The target was UPF0178 protein SY26_10020 from Rhodobacterales, or possibly one domain of it: MTTLFIDADACPVKAEAERVAVRMGVPMVLVCNGGLRMPTHPLVRLQIVSAGPDEADKWIADSCGPGDVVVTGDLPLADRCIKAGAAVLTHAGEVLDVRNIGPRLATRDLMADIRAADPFHKGGGAGFGKADRARFLQSLDRLLTAARRAG

The starting design was a 67-residue minibinder: PHLSPEQAREFLDLLKKVFGENVLDDLEDAIERKGAITPKEAAKIVAEEYGNMEGYELVIKKLEELQ

The site ran along a helical stretch of the target from N100 to A117, through the following loop, and on to D132 and R135. Its hydrophobic L110, M111 and I114 lay among charged residues such as R104, D113, R115 and D118. As we go, residues numbered above 90 are the target's, and the rest are the binder's.

Every structure and outcome here came from computer prediction, with nothing measured. Each round altered the best design so far, which I'll call the parent.

We began with H2S+P39F, which came out ahead in the prediction and became the parent. In helix 3, P39 had rested against T107 and L110. Phenylalanine kept L110, reached M111 and made a hydrogen bond involving backbone with T107. S2 gave up the histidine's hold on D109 and D113, so better hydrophobic coverage seemed the likelier benefit, though the changes came together.

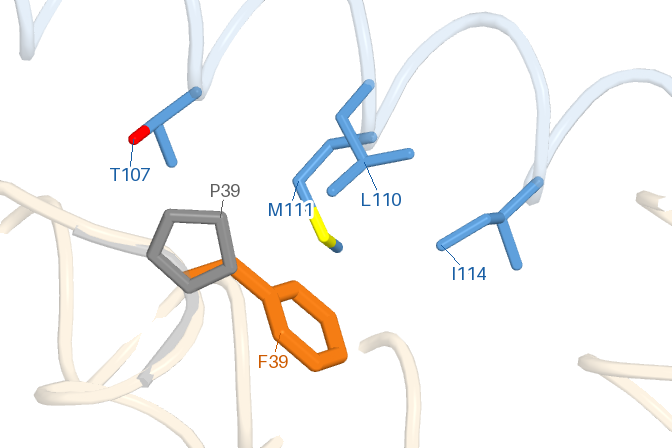
P39F beside target T107, L110, M111 and I114, with the old side chain gray, the new one orange and target residues blue. Throughout, dashed lines are the polar contacts of just the one model drawn; the text counts only contacts that most of the models share.

Next, E32D+T38V ranked lower and was dropped. The shorter acid in helix 2 formed a salt bridge with R104, which glutamate had only grazed. V38, like the threonine, hardly met P103 and T107. The contacts did not explain the loss.

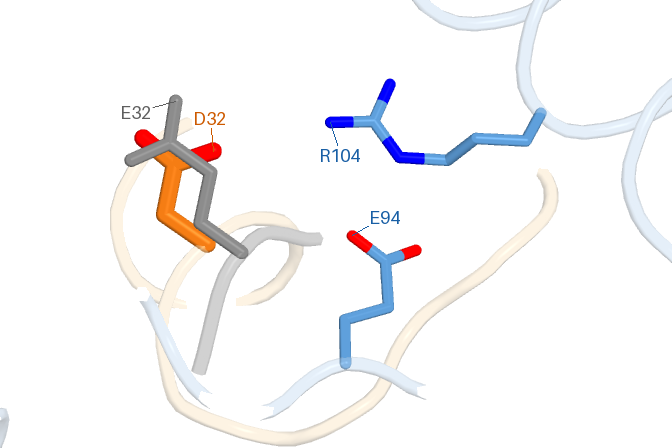
E32D with target E94 and R104.

F11L+I31L+Y50K outperformed the parent in silico, and all three were carried forward. L11 in helix 1 still met I114. L31 in helix 2 kept T107 but let go of R104 and M111, while position 50 stayed off the target. F39 now reached I114 as L24 left it, perhaps reflecting a better fit, but no single change could claim the credit.

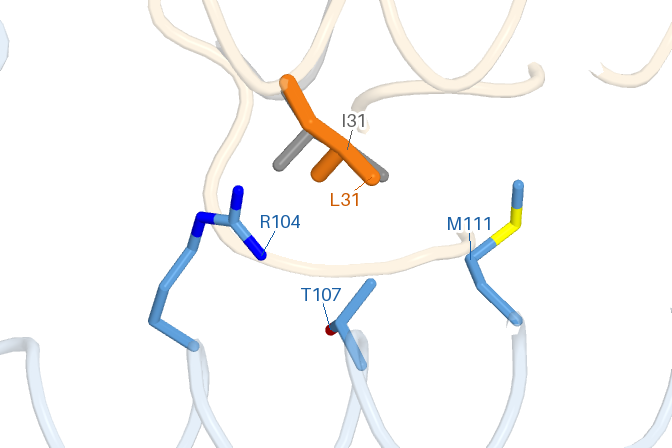
I31L with target R104, T107 and M111.

In round four, D29I+L31W brought a large predicted loss. Position 29 had no lasting target contact in either form. Tryptophan added R104 and R108 to the leucine's T107, so touching more residues was no guarantee of a gain. The ring may have been too bulky, or an exposed isoleucine may have suited the binder poorly.

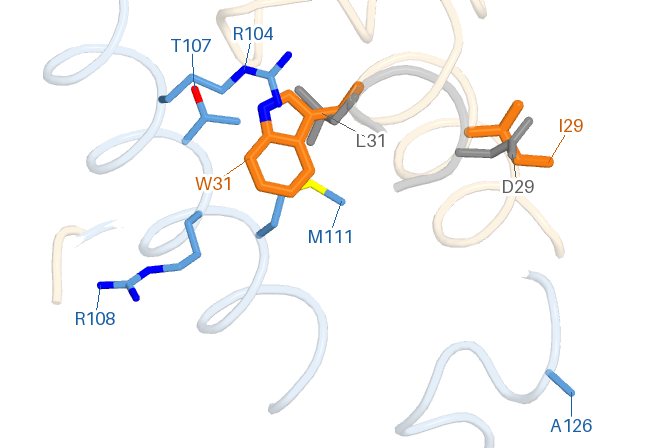
L31W and D29I with target R104, T107, R108, M111 and A126.

R33K+I37L was predicted to bind much worse. Lysine preserved the salt bridge to D132 and no longer crowded the positive R135. In the loop after helix 2, however, L37 kept only N100, losing P103, R104 and the backbone hydrogen bond with T107. That loosened loop was a plausible cause.

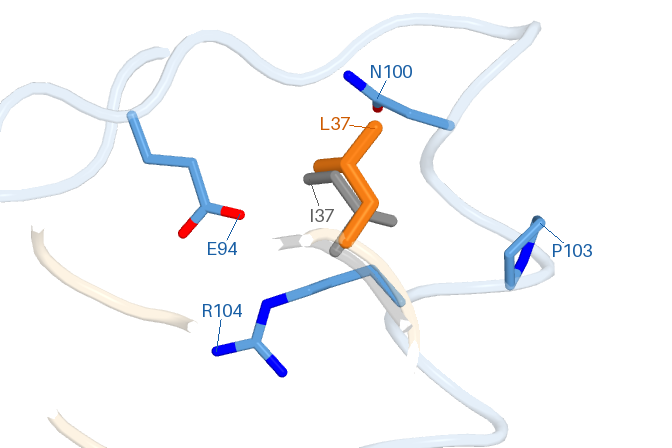
I37L with target E94, N100, P103 and R104.

With L11F+L27I, the ranking stayed about level, and the parent remained. Position 11 still leaned on I114 and position 27 on M111. L24 picked up contacts while F39 lost I114. Both positions appeared to tolerate a different hydrophobic shape.

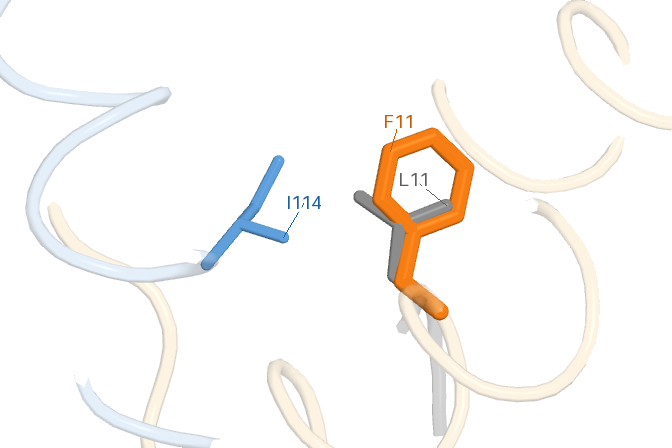
L11F with target I114.

Then came D25E+L31F+F39K, which fell far behind in the prediction. The binder could not be placed reliably, so there were no new contacts to read. In the parent, D25 had hydrogen-bonded to H121, L31 had met T107, and F39 had covered L110, M111 and I114. Putting a charge on that hydrophobic patch was probably costly, though the other changes could have contributed.

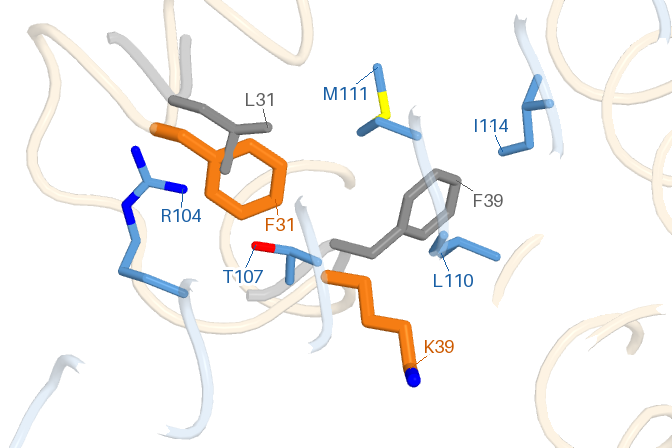
L31F and F39K with target R104, T107, L110, M111 and I114.

L31S+E32Y+A36R ranked far lower. Little serine lost the leucine's contact with T107, and R36 found no regular partner where alanine had brushed E94. Y32 gained A92 and a backbone hydrogen bond with R135, but these apparently could not make up for losses elsewhere, including that of I37 against P103.

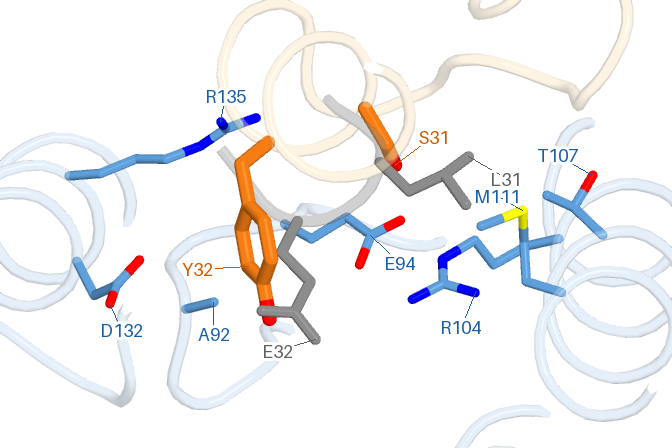
E32Y and L31S with target A92, E94, R104, T107, M111, D132 and R135.

Round nine, L31Y+I37T, underperformed badly in silico. Tyrosine spread across R104, T107 and M111, while F39 slipped off I114. T37 retained N100 and the bond with T107 but left P103 and R104. A ring at 31 may have disturbed its neighbors, although the loop change could equally have mattered.

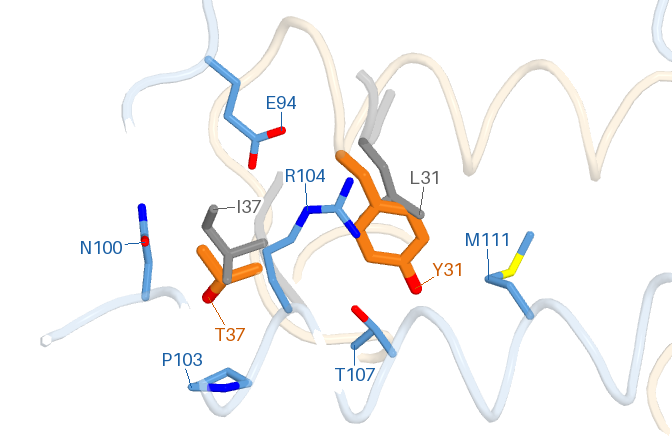
I37T and L31Y with target E94, N100, P103, R104, T107 and M111.

S2L+L12S+E32N made no real difference to the prediction and was not kept. Near the binder's N-terminus, L2 reached D109 and L110 and formed a backbone hydrogen bond with D113, which serine had only skimmed. N32 hydrogen-bonded to R104. Meanwhile, S12 surrendered most of the leucine's contact with I114, A117 and D118, so gains and losses may have canceled.

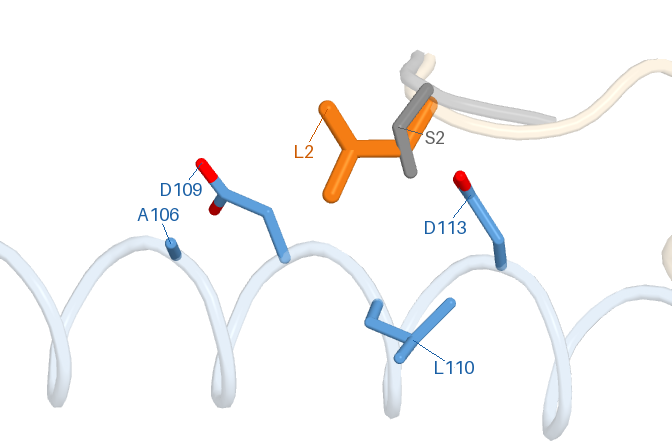
S2L with target A106, D109, L110 and D113.

For P1N+L31Y+I37H, the result was a predicted loss. N1 lost the proline's faint touch on D113. Y31 again spanned R104, T107 and M111, and F39 again left I114. H37 gave up P103 but hydrogen-bonded to N100 and, backbone to backbone, to R104, while keeping the T107 bond. Those bonds may explain why this setback was smaller than the previous one with tyrosine.

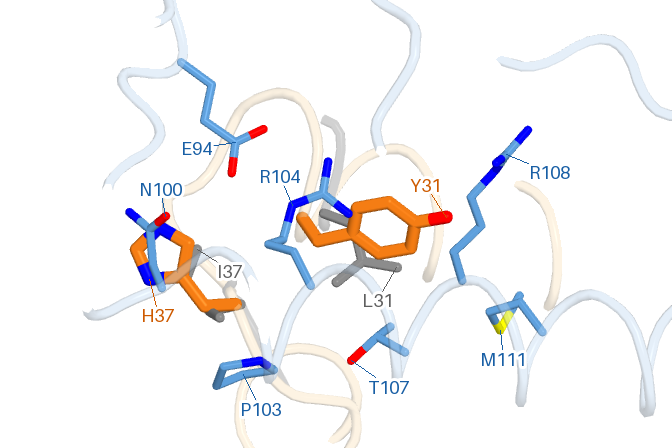
I37H and L31Y with target E94, N100, P103, R104, T107, R108 and M111.

S2Y+E28Q+I37S delivered a predicted gain and became the new parent. Y2 lay across A106, D109 and L110, with a backbone hydrogen bond to D113. Q28 hydrogen-bonded to R115, which the parent's glutamate had scarcely reached. S37 gave up N100 and P103, kept the T107 bond and paired its backbone with that of R104. L31 also gained a bond with R104, so the smaller side chain may have let this region settle closer. Any of the three could have helped.

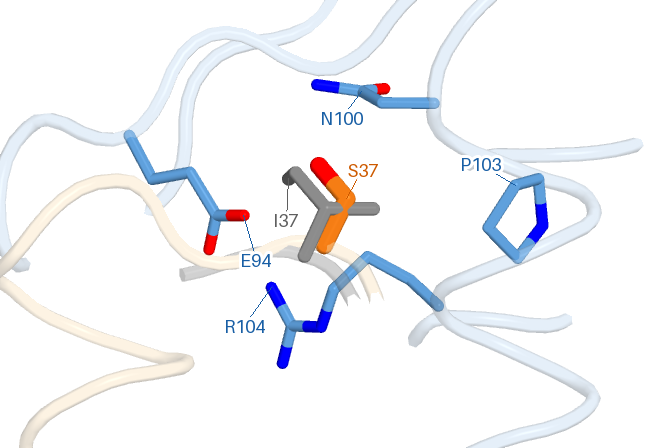
I37S with target E94, N100, P103 and R104.

Against this parent, L3N+R9I+D25S was predicted to bind far worse. N3 lost the leucine's contacts with L110 and D113, and neighboring Y2 loosened too. I9 could not reproduce the arginine's hydrogen bond to the A117 backbone. S25 still bonded to the G124 backbone but lost H121 and G125. Several anchors had weakened at once, so their costs could not be separated.

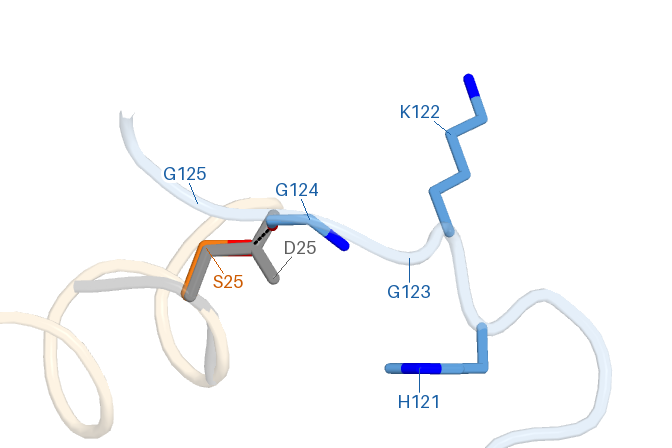
D25S with the target loop from H121 to G125.

E32D+S37N finished roughly even in silico, leaving the parent in place. This time D32 only grazed R104, much as glutamate had. N37 kept the backbone pairing with R104 and traded the T107 bond for one with N100. Another small polar residue therefore seemed acceptable here.

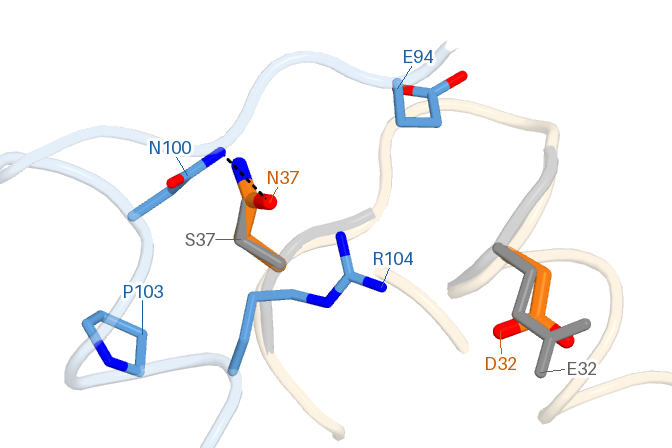
S37N and E32D with target E94, N100, P103 and R104.

With T38N+F39V+M53I, the design came out far behind in the prediction. Position 38 remained marginal to the interface, and 53, in helix 4, stayed away from it. Valine still met L110 and M111 but lost I114 and the T107 bond, and S37 lost its bonds with R104 and T107. The large ring may have been supporting the adjacent loop, though N38 could also have disturbed it.

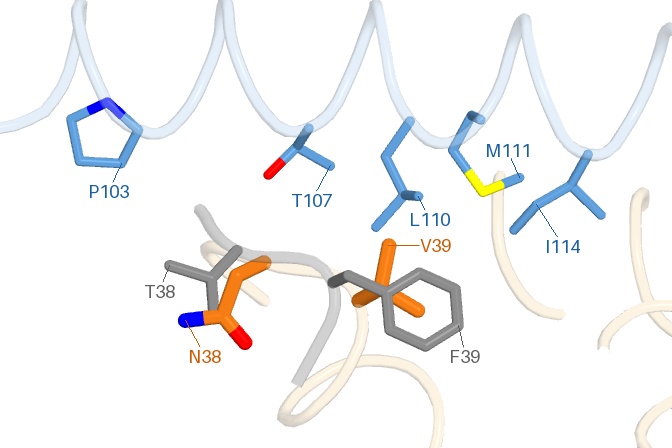
F39V and T38N with target P103, T107, L110, M111 and I114.

Y2Q+L3P+L12Q ranked lower. Q2 abandoned the tyrosine's broad contact and only skimmed D113. P3 still touched L110 and D113 but lost the backbone hydrogen bond, consistent with proline having no amide hydrogen. Q12 bonded to the I114 backbone, yet both it and R9 lost their hold on A117. The binder's N-terminal region had probably become less well seated.

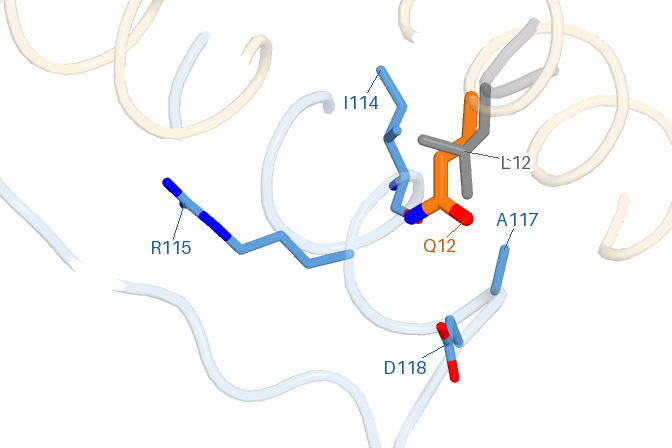
L12Q with target I114, R115, A117 and D118.

The best design overall was therefore the one from round twelve, carrying H2Y+F11L+E28Q+I31L+I37S+P39F+Y50K relative to the start. It ranked far higher than the starting design, with a confidently predicted interface: PYLSPEQARELLDLLKKVFGENVLDDLQDALERKGASTFKEAAKIVAEEKGNMEGYELVIKKLEELQ

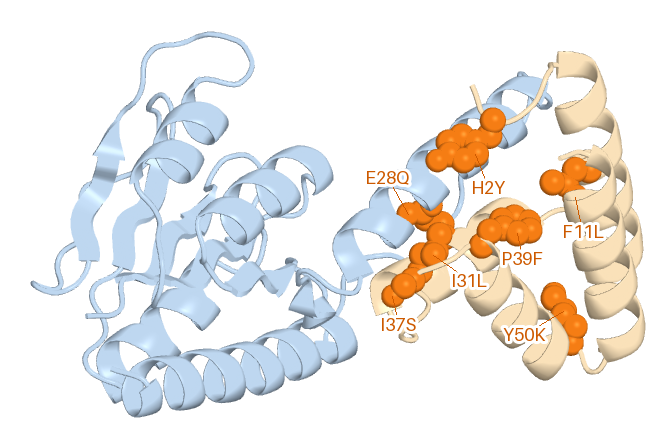
The final complex, with the target pale blue, the binder pale orange and side chains that differ from the start as orange spheres.

So what did this target want? With the caution that changes always came in groups, the predictions favored hydrophobic cover over L110, M111 and I114, supplied by a large ring at binder position 39 together with L3, L11, L12, L15, L24 and L27. They also favored a sizable residue such as tyrosine at 2, a medium aliphatic one at 31, and a small polar one at 37, with its backbone paired to R104.

Around that core, the best prediction held polar links from R9 to the A117 backbone, K16 to D118, D25 to H121, Q28 to R115 and R33 to D132. The designs to avoid, by these predictions, were those with aromatics or serine at 31, lysine or valine at 39, or asparagine or proline at 3. Added contacts alone were a poor guide, and the predictions favored designs that kept both the hydrophobic cover and the backbone hydrogen bonds intact.